How can a small protein grip a surface where greasy side chains lie among charged ones? It has to shield the first kind from water without leaving the second buried and unpaired. That is the challenge of this site on a nucleotidyltransferase domain-containing protein from Roseimicrobium.

The target sequence is: MSNASTILSALDKHLRRRTPLILYGRAALVLGFADSPSDASLSVDVDVILTAEQSAILDEDEDFWTALEATNSELAPLGLYVTHLFEESQVALRPDWKQHLVPIGMPEFKWLDLSRPHALDLLLTKMMRGADPQDMMDANFIIKSQSLKKAAIENAIAVARVPDIEEIRDAFRSAIPKVLAMVD

The starting design, a 72-residue minibinder, is: DREERRRRIQQLFLLYILFGEYDPDAILRAFAEEMGGDDDAPFDPDDFHDPRRRRFVLQRLYRRFMRRYDRQ

Structure prediction before any mutation:
């Protein structure tokens, strides 16, 4: 069992109602891809992306935040956390990213309804910190695992909605040559 | 300008979360200045010794700040 599964199982036990969550980061690689990198199962945190609609709903749902706090308190001795809930405006994604979500089947969960972004969108998210070594290794895994083609990657980059922050836009652009070099 | 400051706080928060480039105490001070006090800060300051707990607490405060700011 991965650390991500342990964290999400604990969260599911503390939740009180159906909660769709879109996994992000290495948790999305572990749970949403076959043959994920072996070190990704050891990642100690879970991050998610909230749509604008989901963000507004959860801001008014104190039971959800109580469940997150209970989960993190329960798992803190193990060093495991739900760390960050990104809003979609904070992440580099295609404009239509919500239409391409990939379900993650976890039939044992009572409340969590998990999915992840499409591989092209996850690739875009790995470009936000430029040539960060871990992000580039994850980008290579995503490209190879899903056999993403150069033209599809180029189109995703061209239409990407990147947060309007100069440092992030510069980092994103700096990652482009390295990502394109990963494609055969 | 109040809208520019709001936008700058959003930018500083995101840069901290992604790059770790900014002091979390500076972000807390910016929140306190905008809100005129920190009466919605339900956290133990000692939690700032754990970077993951710190990020969670800052995210919670950030979301409460943005919600209050949007309602004014």
């Amino acid at each position: 069992m991965s650390n991500a599964s342990t964290i999400l199982s604990a969260l599911d036990k503390h939740l009180r109602r159906r909660t769709p969550l879109i996994l992000y980061g290495r948790a999305a690689l572990v749970l949403g891809f076959a043959d994920s990198p072996s070190d990704a199962s050891l990642s100690v945190d879970v991050d998610v992306i909230l749509t604008a609609e989901q963000s507004a709903i959860l801001d008014e749902d104190e039971d959800f935040w109580t469940a997150l706090e209970a989960t993190n308190s329960e798992l803190a001795p193990l060093g495991l956390y739900v760390t960050h809930l990104f809003e979609e405006s904070q992440v580099a994604l295609r404009p239509d990213w919500k239409q391409h979500l990939v379900p993650i089947g976890m039939p044992e969960f009572k409340w969590l309804d998990l999915s992840r972004p499409h591989a092209l969108d996850l690739l875009l998210t790995k470009m936000m910190r430029g040539a960060d070594p871990q992000d580039m290794m994850d980008a290579n895994f995503i490209i190879k695992s899903q056999s993403l083609k150069k033209a599809a990657i180029e189109n995703a980059i061209a239409v990407a909605r990147v947060p309007d922050i100069e440092e992030i836009r510069d980092a994103f652009r700096s990652a482009i040559p390295k990502v394109l070099a990963m494609v055969d | 300008d109040r809208e520019e400051r709001r936008r700058r706080i959003q930018q500083l928060f995101l840069l901290y979360i992604l790059f770790g480039e900014y002091d979390p105490d500076a972000i807390l001070r910016a929140f306190a200045e905008e809100m005129g006090g920190d009466d919605d800060a339900p956290f133990d300051p000692d939690d700032f010794h754990d970077p993951r707990r710190r990020r969670f607490v800052l995210q919670r405060l950030y979301r409460r700040f943005m919600r209050r700011y949007d309602r004014q």

All structures and outcomes here are computed predictions, and no binding has been measured. Each step makes substitutions in the working design, the best one so far.

Problem: If the I17V variant were built, would it beat the starting design at binding the target?

Solution: Probably not; the two are predicted to be about even. In binder helix 1, valine touches target H84 and F86 as isoleucine does, despite having one carbon fewer, although binder L18 loses target M128. I17 stays.

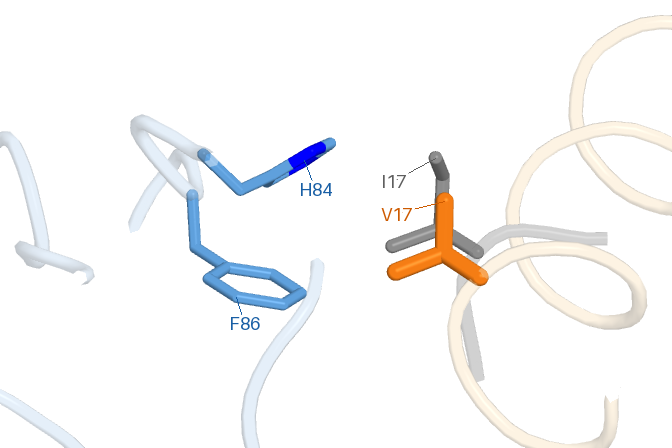
I17V beside target H84 and F86, with the old side chain gray, the new one orange and target residues blue. Each close-up shows one of several predicted models, with close polar atoms joined by dashes; the text goes by what most predictions agree on, which may be fewer bonds.

Problem: How does binding shift, if at all, with F19L?

Solution: Predicted binding shifts sharply downward. F19 in binder helix 1 rests against target R129, whereas the variant cannot be placed reliably. A flat ring may suit arginine's flat charged group better than branched leucine does. F19 stays.

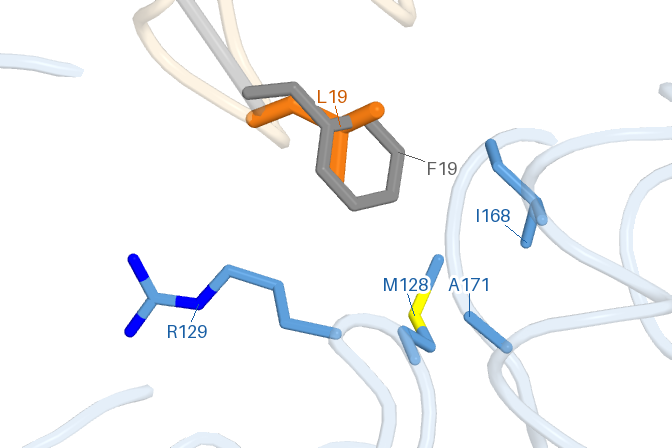
F19L with target M128, R129, I168 and A171.

Problem: What would you expect from applying L18Y+R55E+Q59F+D70R?

Solution: Expect stronger binding, probably. In binder helix 1, Y18 keeps leucine's contacts with target M128 and I168, adds F86 and R129, and hydrogen-bonds to the Q90 backbone. Neighboring binder F19 gains target E167, I168 and A171.

In binder helix 4, R55E trades contact with target T83 for a hydrogen bond to H84. Q59F gives up a hydrogen bond to the target L85 backbone but adds F86 to its contacts with H84 and L85. D70R turns an idle position into one that touches target A56 and forms a salt bridge with D59. The new rings plausibly bury more nonpolar surface, though no single substitution can take the credit. All four enter the working design.

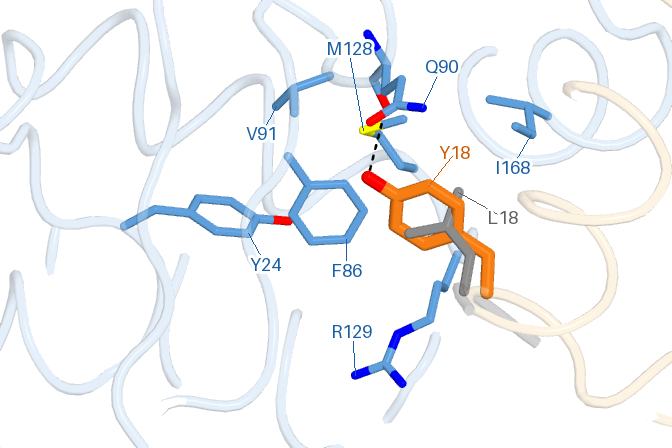
L18Y among target F86, Q90, M128, R129 and I168.

Problem: After E21R+R60I+R63F+R71L, does the binder hold the target more or less avidly?

Solution: Far less avidly, by prediction. E21R removes a like charge near target E167 from a binder loop, and R60I in helix 4 still touches target W65. However, R63F exchanges salt bridges to target D59 and E87 for wider nonpolar contact, including L50 and L58, and R71L loses the bridge to target E60. Leaving these acids with fewer partners may outweigh the added packing. The set is dropped.

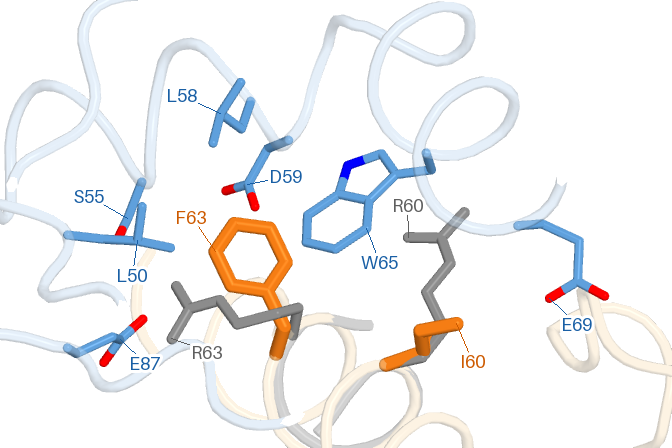
R63F and R60I with target L50, L58, D59, W65 and E87.

Problem: Would F13L+L14G+R53S+F59R bind any differently from the working design?

Solution: Yes, far more weakly in the prediction, with no dependable placement on the target. Beforehand, binder F13 and R53 only graze the site, L14 meets target Q90 and I165, and binder F59 covers the target strand from H84 to F86. Glycine may loosen helix 1, and arginine may suit the strand poorly, but these effects cannot be separated. None is kept.

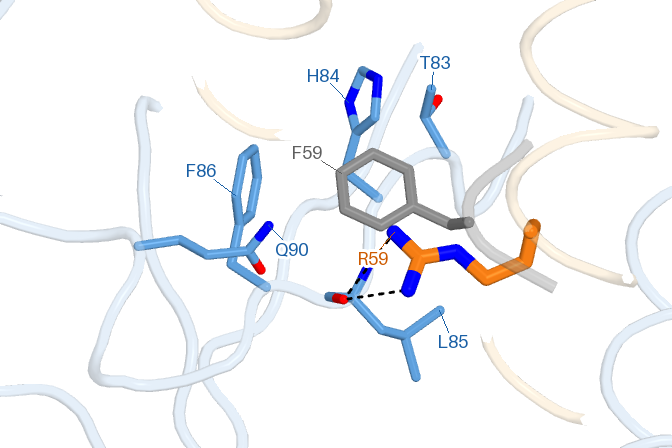
F59R with target H84, L85 and F86.

Problem: Supposing Q11R+R53A were made, would it outdo the working design?

Solution: Probably not; its predicted binding falls short. Q11R in binder helix 1 keeps target I165 and adds a salt bridge to E167. R53A in helix 4 reduces glancing contacts with target N72, S73, A76 and Y81 to Y81 alone. These contacts do not readily explain the decline, and the pair is dropped.

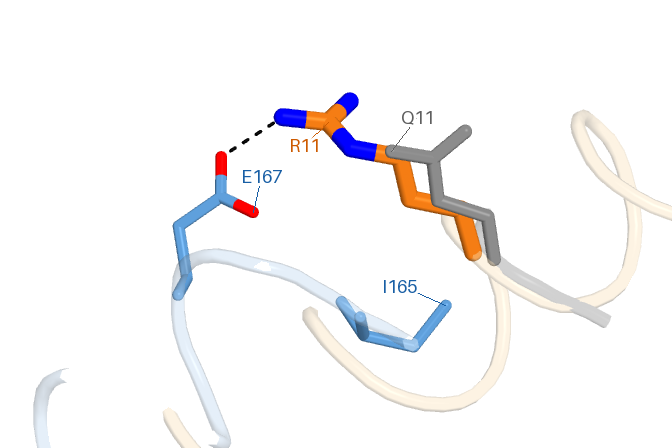
Q11R beside target I165 and E167.

Problem: Which way, if either, does F59L+R71H move binding?

Solution: Steeply downward, as modelled. Binder L59 reaches only target L85, where phenylalanine also covers H84 and F86. Binder H71 replaces the salt bridge to target E60 with a hydrogen bond. Reduced strand coverage, lost charge pairing or both could be responsible. Neither substitution is kept.

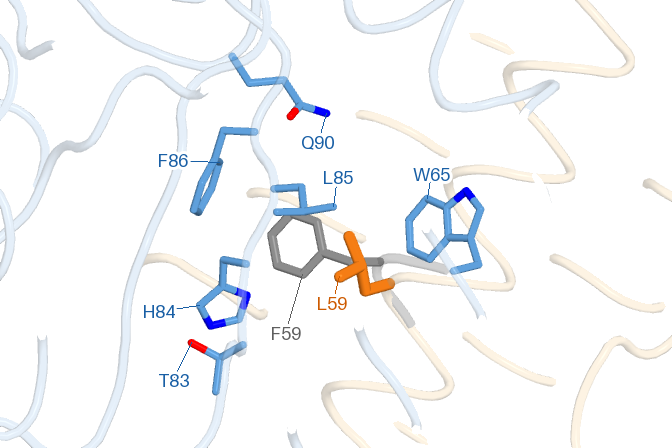
F59L with target H84, L85 and F86.

Problem: What should happen if R52K is applied to the binder?

Solution: Stronger binding is expected. Both side chains lie against target Y81 from the early part of binder helix 4, and both are positive, so the contacts leave the gain unexplained. K52 joins the working design.

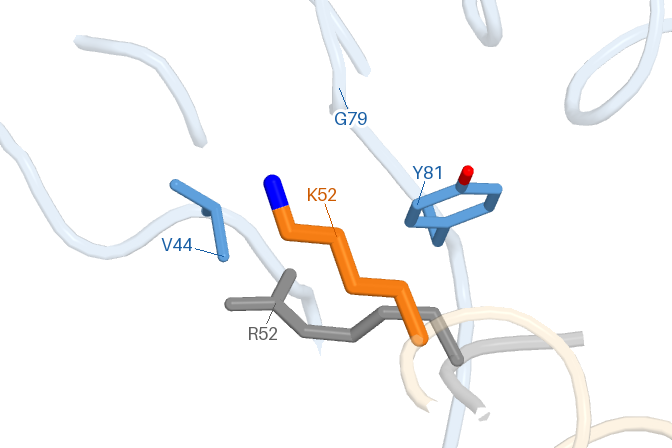
R52K near target V44, G79 and Y81.

Problem: With R53A alone, is binding more or less avid?

Solution: Much less avid, the prediction suggests. Alanine still touches target Y81, as arginine now does, and binder D50 and K52 even gain contacts. The interface offers no clear explanation, although arginine might support the binder's fold or its attraction to an acidic target. R53 stays.

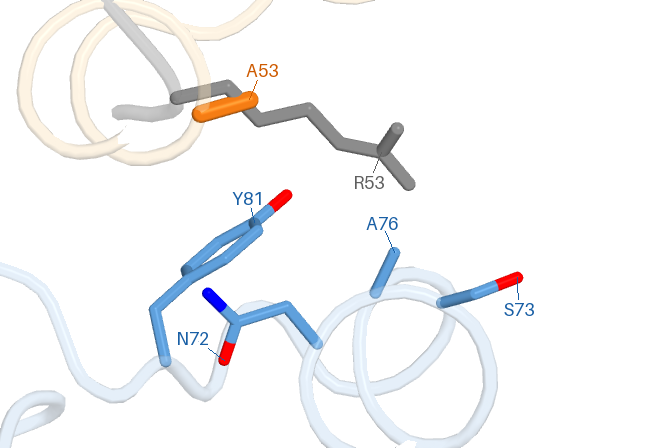
R53A with target N72, S73, A76 and Y81.

Problem: Would Q11R+F65Y change how the working design binds?

Solution: Yes, it is predicted to bind more strongly. Binder R11 again keeps target I165 and pairs with E167, while position 65 in binder helix 4 makes no lasting target contact with either ring. The salt bridge is the visible candidate, but an indirect effect of Y65 cannot be excluded. Both are carried forward, so a substitution from a rejected pair can still belong in a better design.

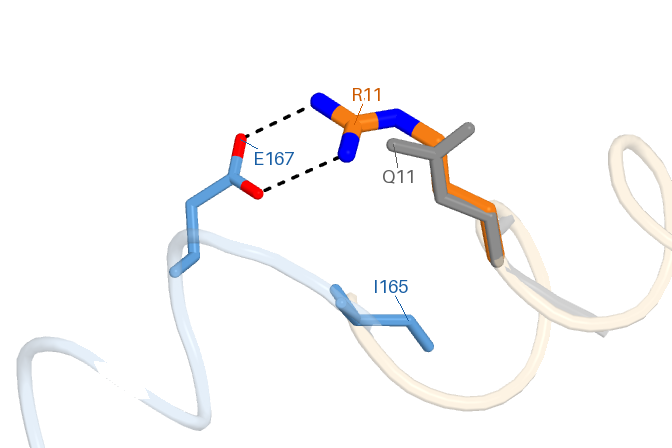
Q11R with target I165 and E167.

Problem: If F56Y were built, would it surpass the working design?

Solution: Probably not; computed binding is weaker. F56 in binder helix 4 nestles against target L68, E69 and L85. Tyrosine adds a hydrogen bond to E69 but loses L85, suggesting that accommodating the hydroxyl draws the ring from its nonpolar seat. F56 stays.

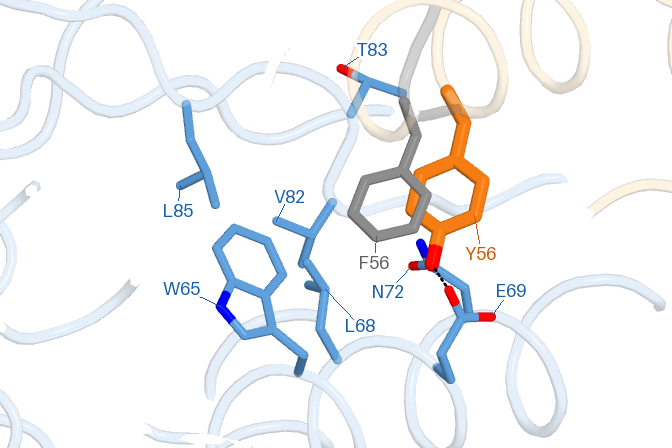
F56Y among target W65, L68, E69 and L85.

Problem: How, if at all, does Q10W+R63I+R67M+R70P shift binding?

Solution: The predicted shift is downward. Q10W in binder helix 1 swaps a hydrogen bond to target Q90 for contact with P163, D164 and I165. In binder helix 4, I63 and M67 still touch the target and P70 has no stable contact, while the arginines' salt bridges to target D59, E62 and E87 disappear. Binder R71 also loses target E60, though binder R64 picks up D59. Lost charge pairing and proline's tendency to break helices may both contribute. The set is dropped.

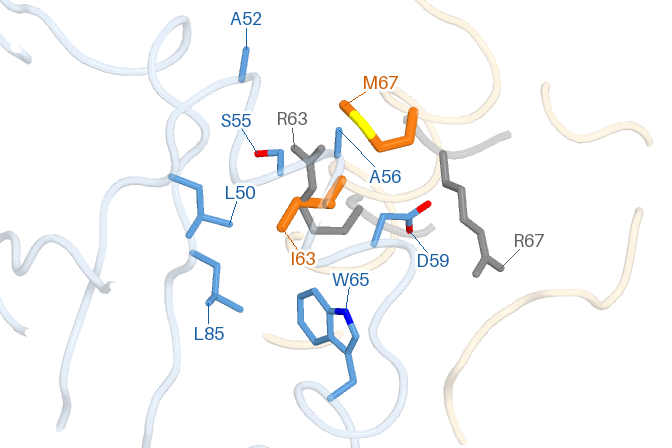
R63I and R67M with target S55, A56, D59 and W65.

Problem: What would you anticipate from Q10E+F56Y?

Solution: Expect weaker binding, most likely. Binder E10 preserves the hydrogen bond to target Q90. Binder Y56 bonds to target E69 and touches N72 but leaves L68 and L85, while binder F59 loses target F86. A displaced ring again fits, though the new charge may also matter. Neither is kept.

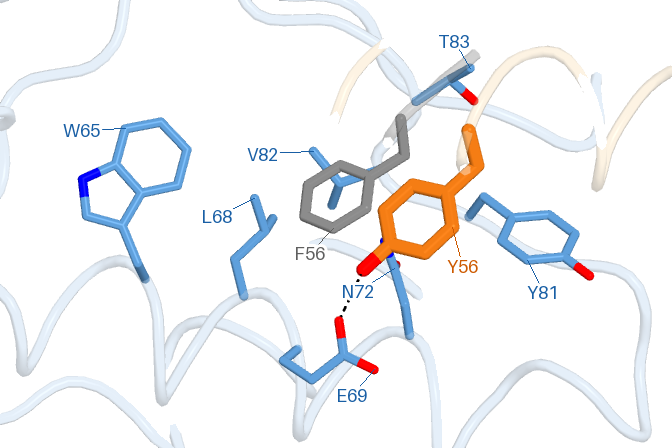
F56Y with target L68, E69 and N72.

Problem: After R53A+F56Y, does the design bind more or less avidly?

Solution: Less avidly, as computed. Binder A53 retains target Y81. Binder Y56 keeps target L68, gains T83 and bonds to E69, but once more loses L85. Each substitution has been unfavorable alone, and combining them does not restore predicted binding. The working design stands.

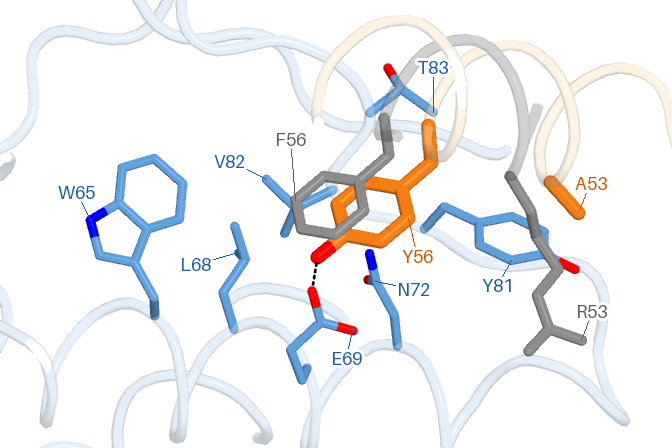
F56Y and R53A with target L68, E69, Y81 and T83.

Problem: Would Q10E+R53A make any difference to binding?

Solution: Yes, it is predicted to weaken it. Binder E10 still bonds to target Q90, and binder A53 still meets target Y81, so the contacts reveal little. The result agrees with every other variant that removes R53, but the share due to E10 is unknown. The pair is dropped.

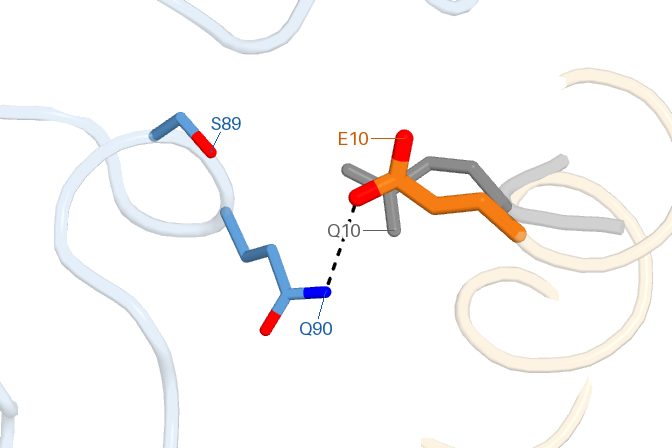
Q10E beside target S89 and Q90.

Problem: Assuming L14M+F19Y+P42V+F59W were built, would it beat the working design?

Solution: Probably not; predicted binding falls far short. Binder M14 keeps leucine's partners, and P42V, in a binder loop, loses only a brush with target E69. Binder Y19 gains a hydrogen bond to the target M128 backbone but loses E167 and A171. Binder W59 still covers the target strand and adds Q90, while binder F56 loses target L85. The larger rings may disturb neighboring packing, but no cause is isolated. None is kept.

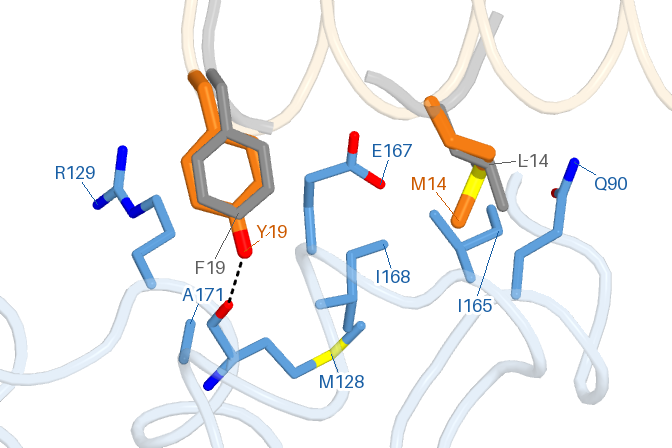
F19Y and L14M with target Q90, M128, R129, I165 and I168.

The best design overall carries Q11R+L18Y+R52K+R55E+Q59F+F65Y+D70R. Its interface is modelled with confidence, and it is predicted to bind far better than the starting design.

Its sequence is: DREERRRRIQRLFLLYIYFGEYDPDAILRAFAEEMGGDDDAPFDPDDFHDPKRREFVLFRLYRRYMRRYRRQ

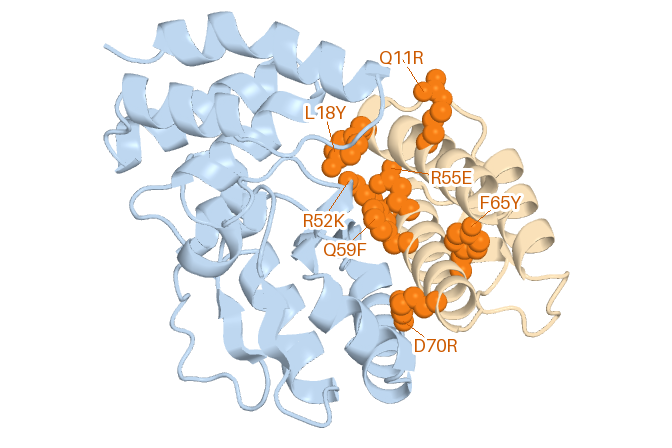
The final complex, with the target pale blue, the binder pale orange and side chains that differ from the start as orange spheres.

The predictions favor two binder helices with closely fitted nonpolar side chains flanked by positive charges. On helix 1, L14, L15, Y18 and F19 cover the target surface around M128, R129, I165 and I168, with Y18 also bonding to the target backbone and binder R11 pairing with target E167. Binder position 19 prefers phenylalanine to leucine, while 17 accepts isoleucine or valine.

On helix 4, the predictions favor phenylalanines at 56 and 59, against target L68 and the H84 to F86 strand, accompanied by binder E55 bonding to target H84. Near target Y81, they favor lysine at binder position 52 and arginine at 53. Binder R63, R67, R70 and R71 complement the target acids D59, E60, E62 and E87.

The predictions disfavor tyrosine at binder position 56 and shortening R53. From combined substitutions only, they also disfavor replacing F59 or trading the salt-bridging arginines for uncharged residues. An added hydrogen bond does not ensure a predicted gain when existing packing is lost with it.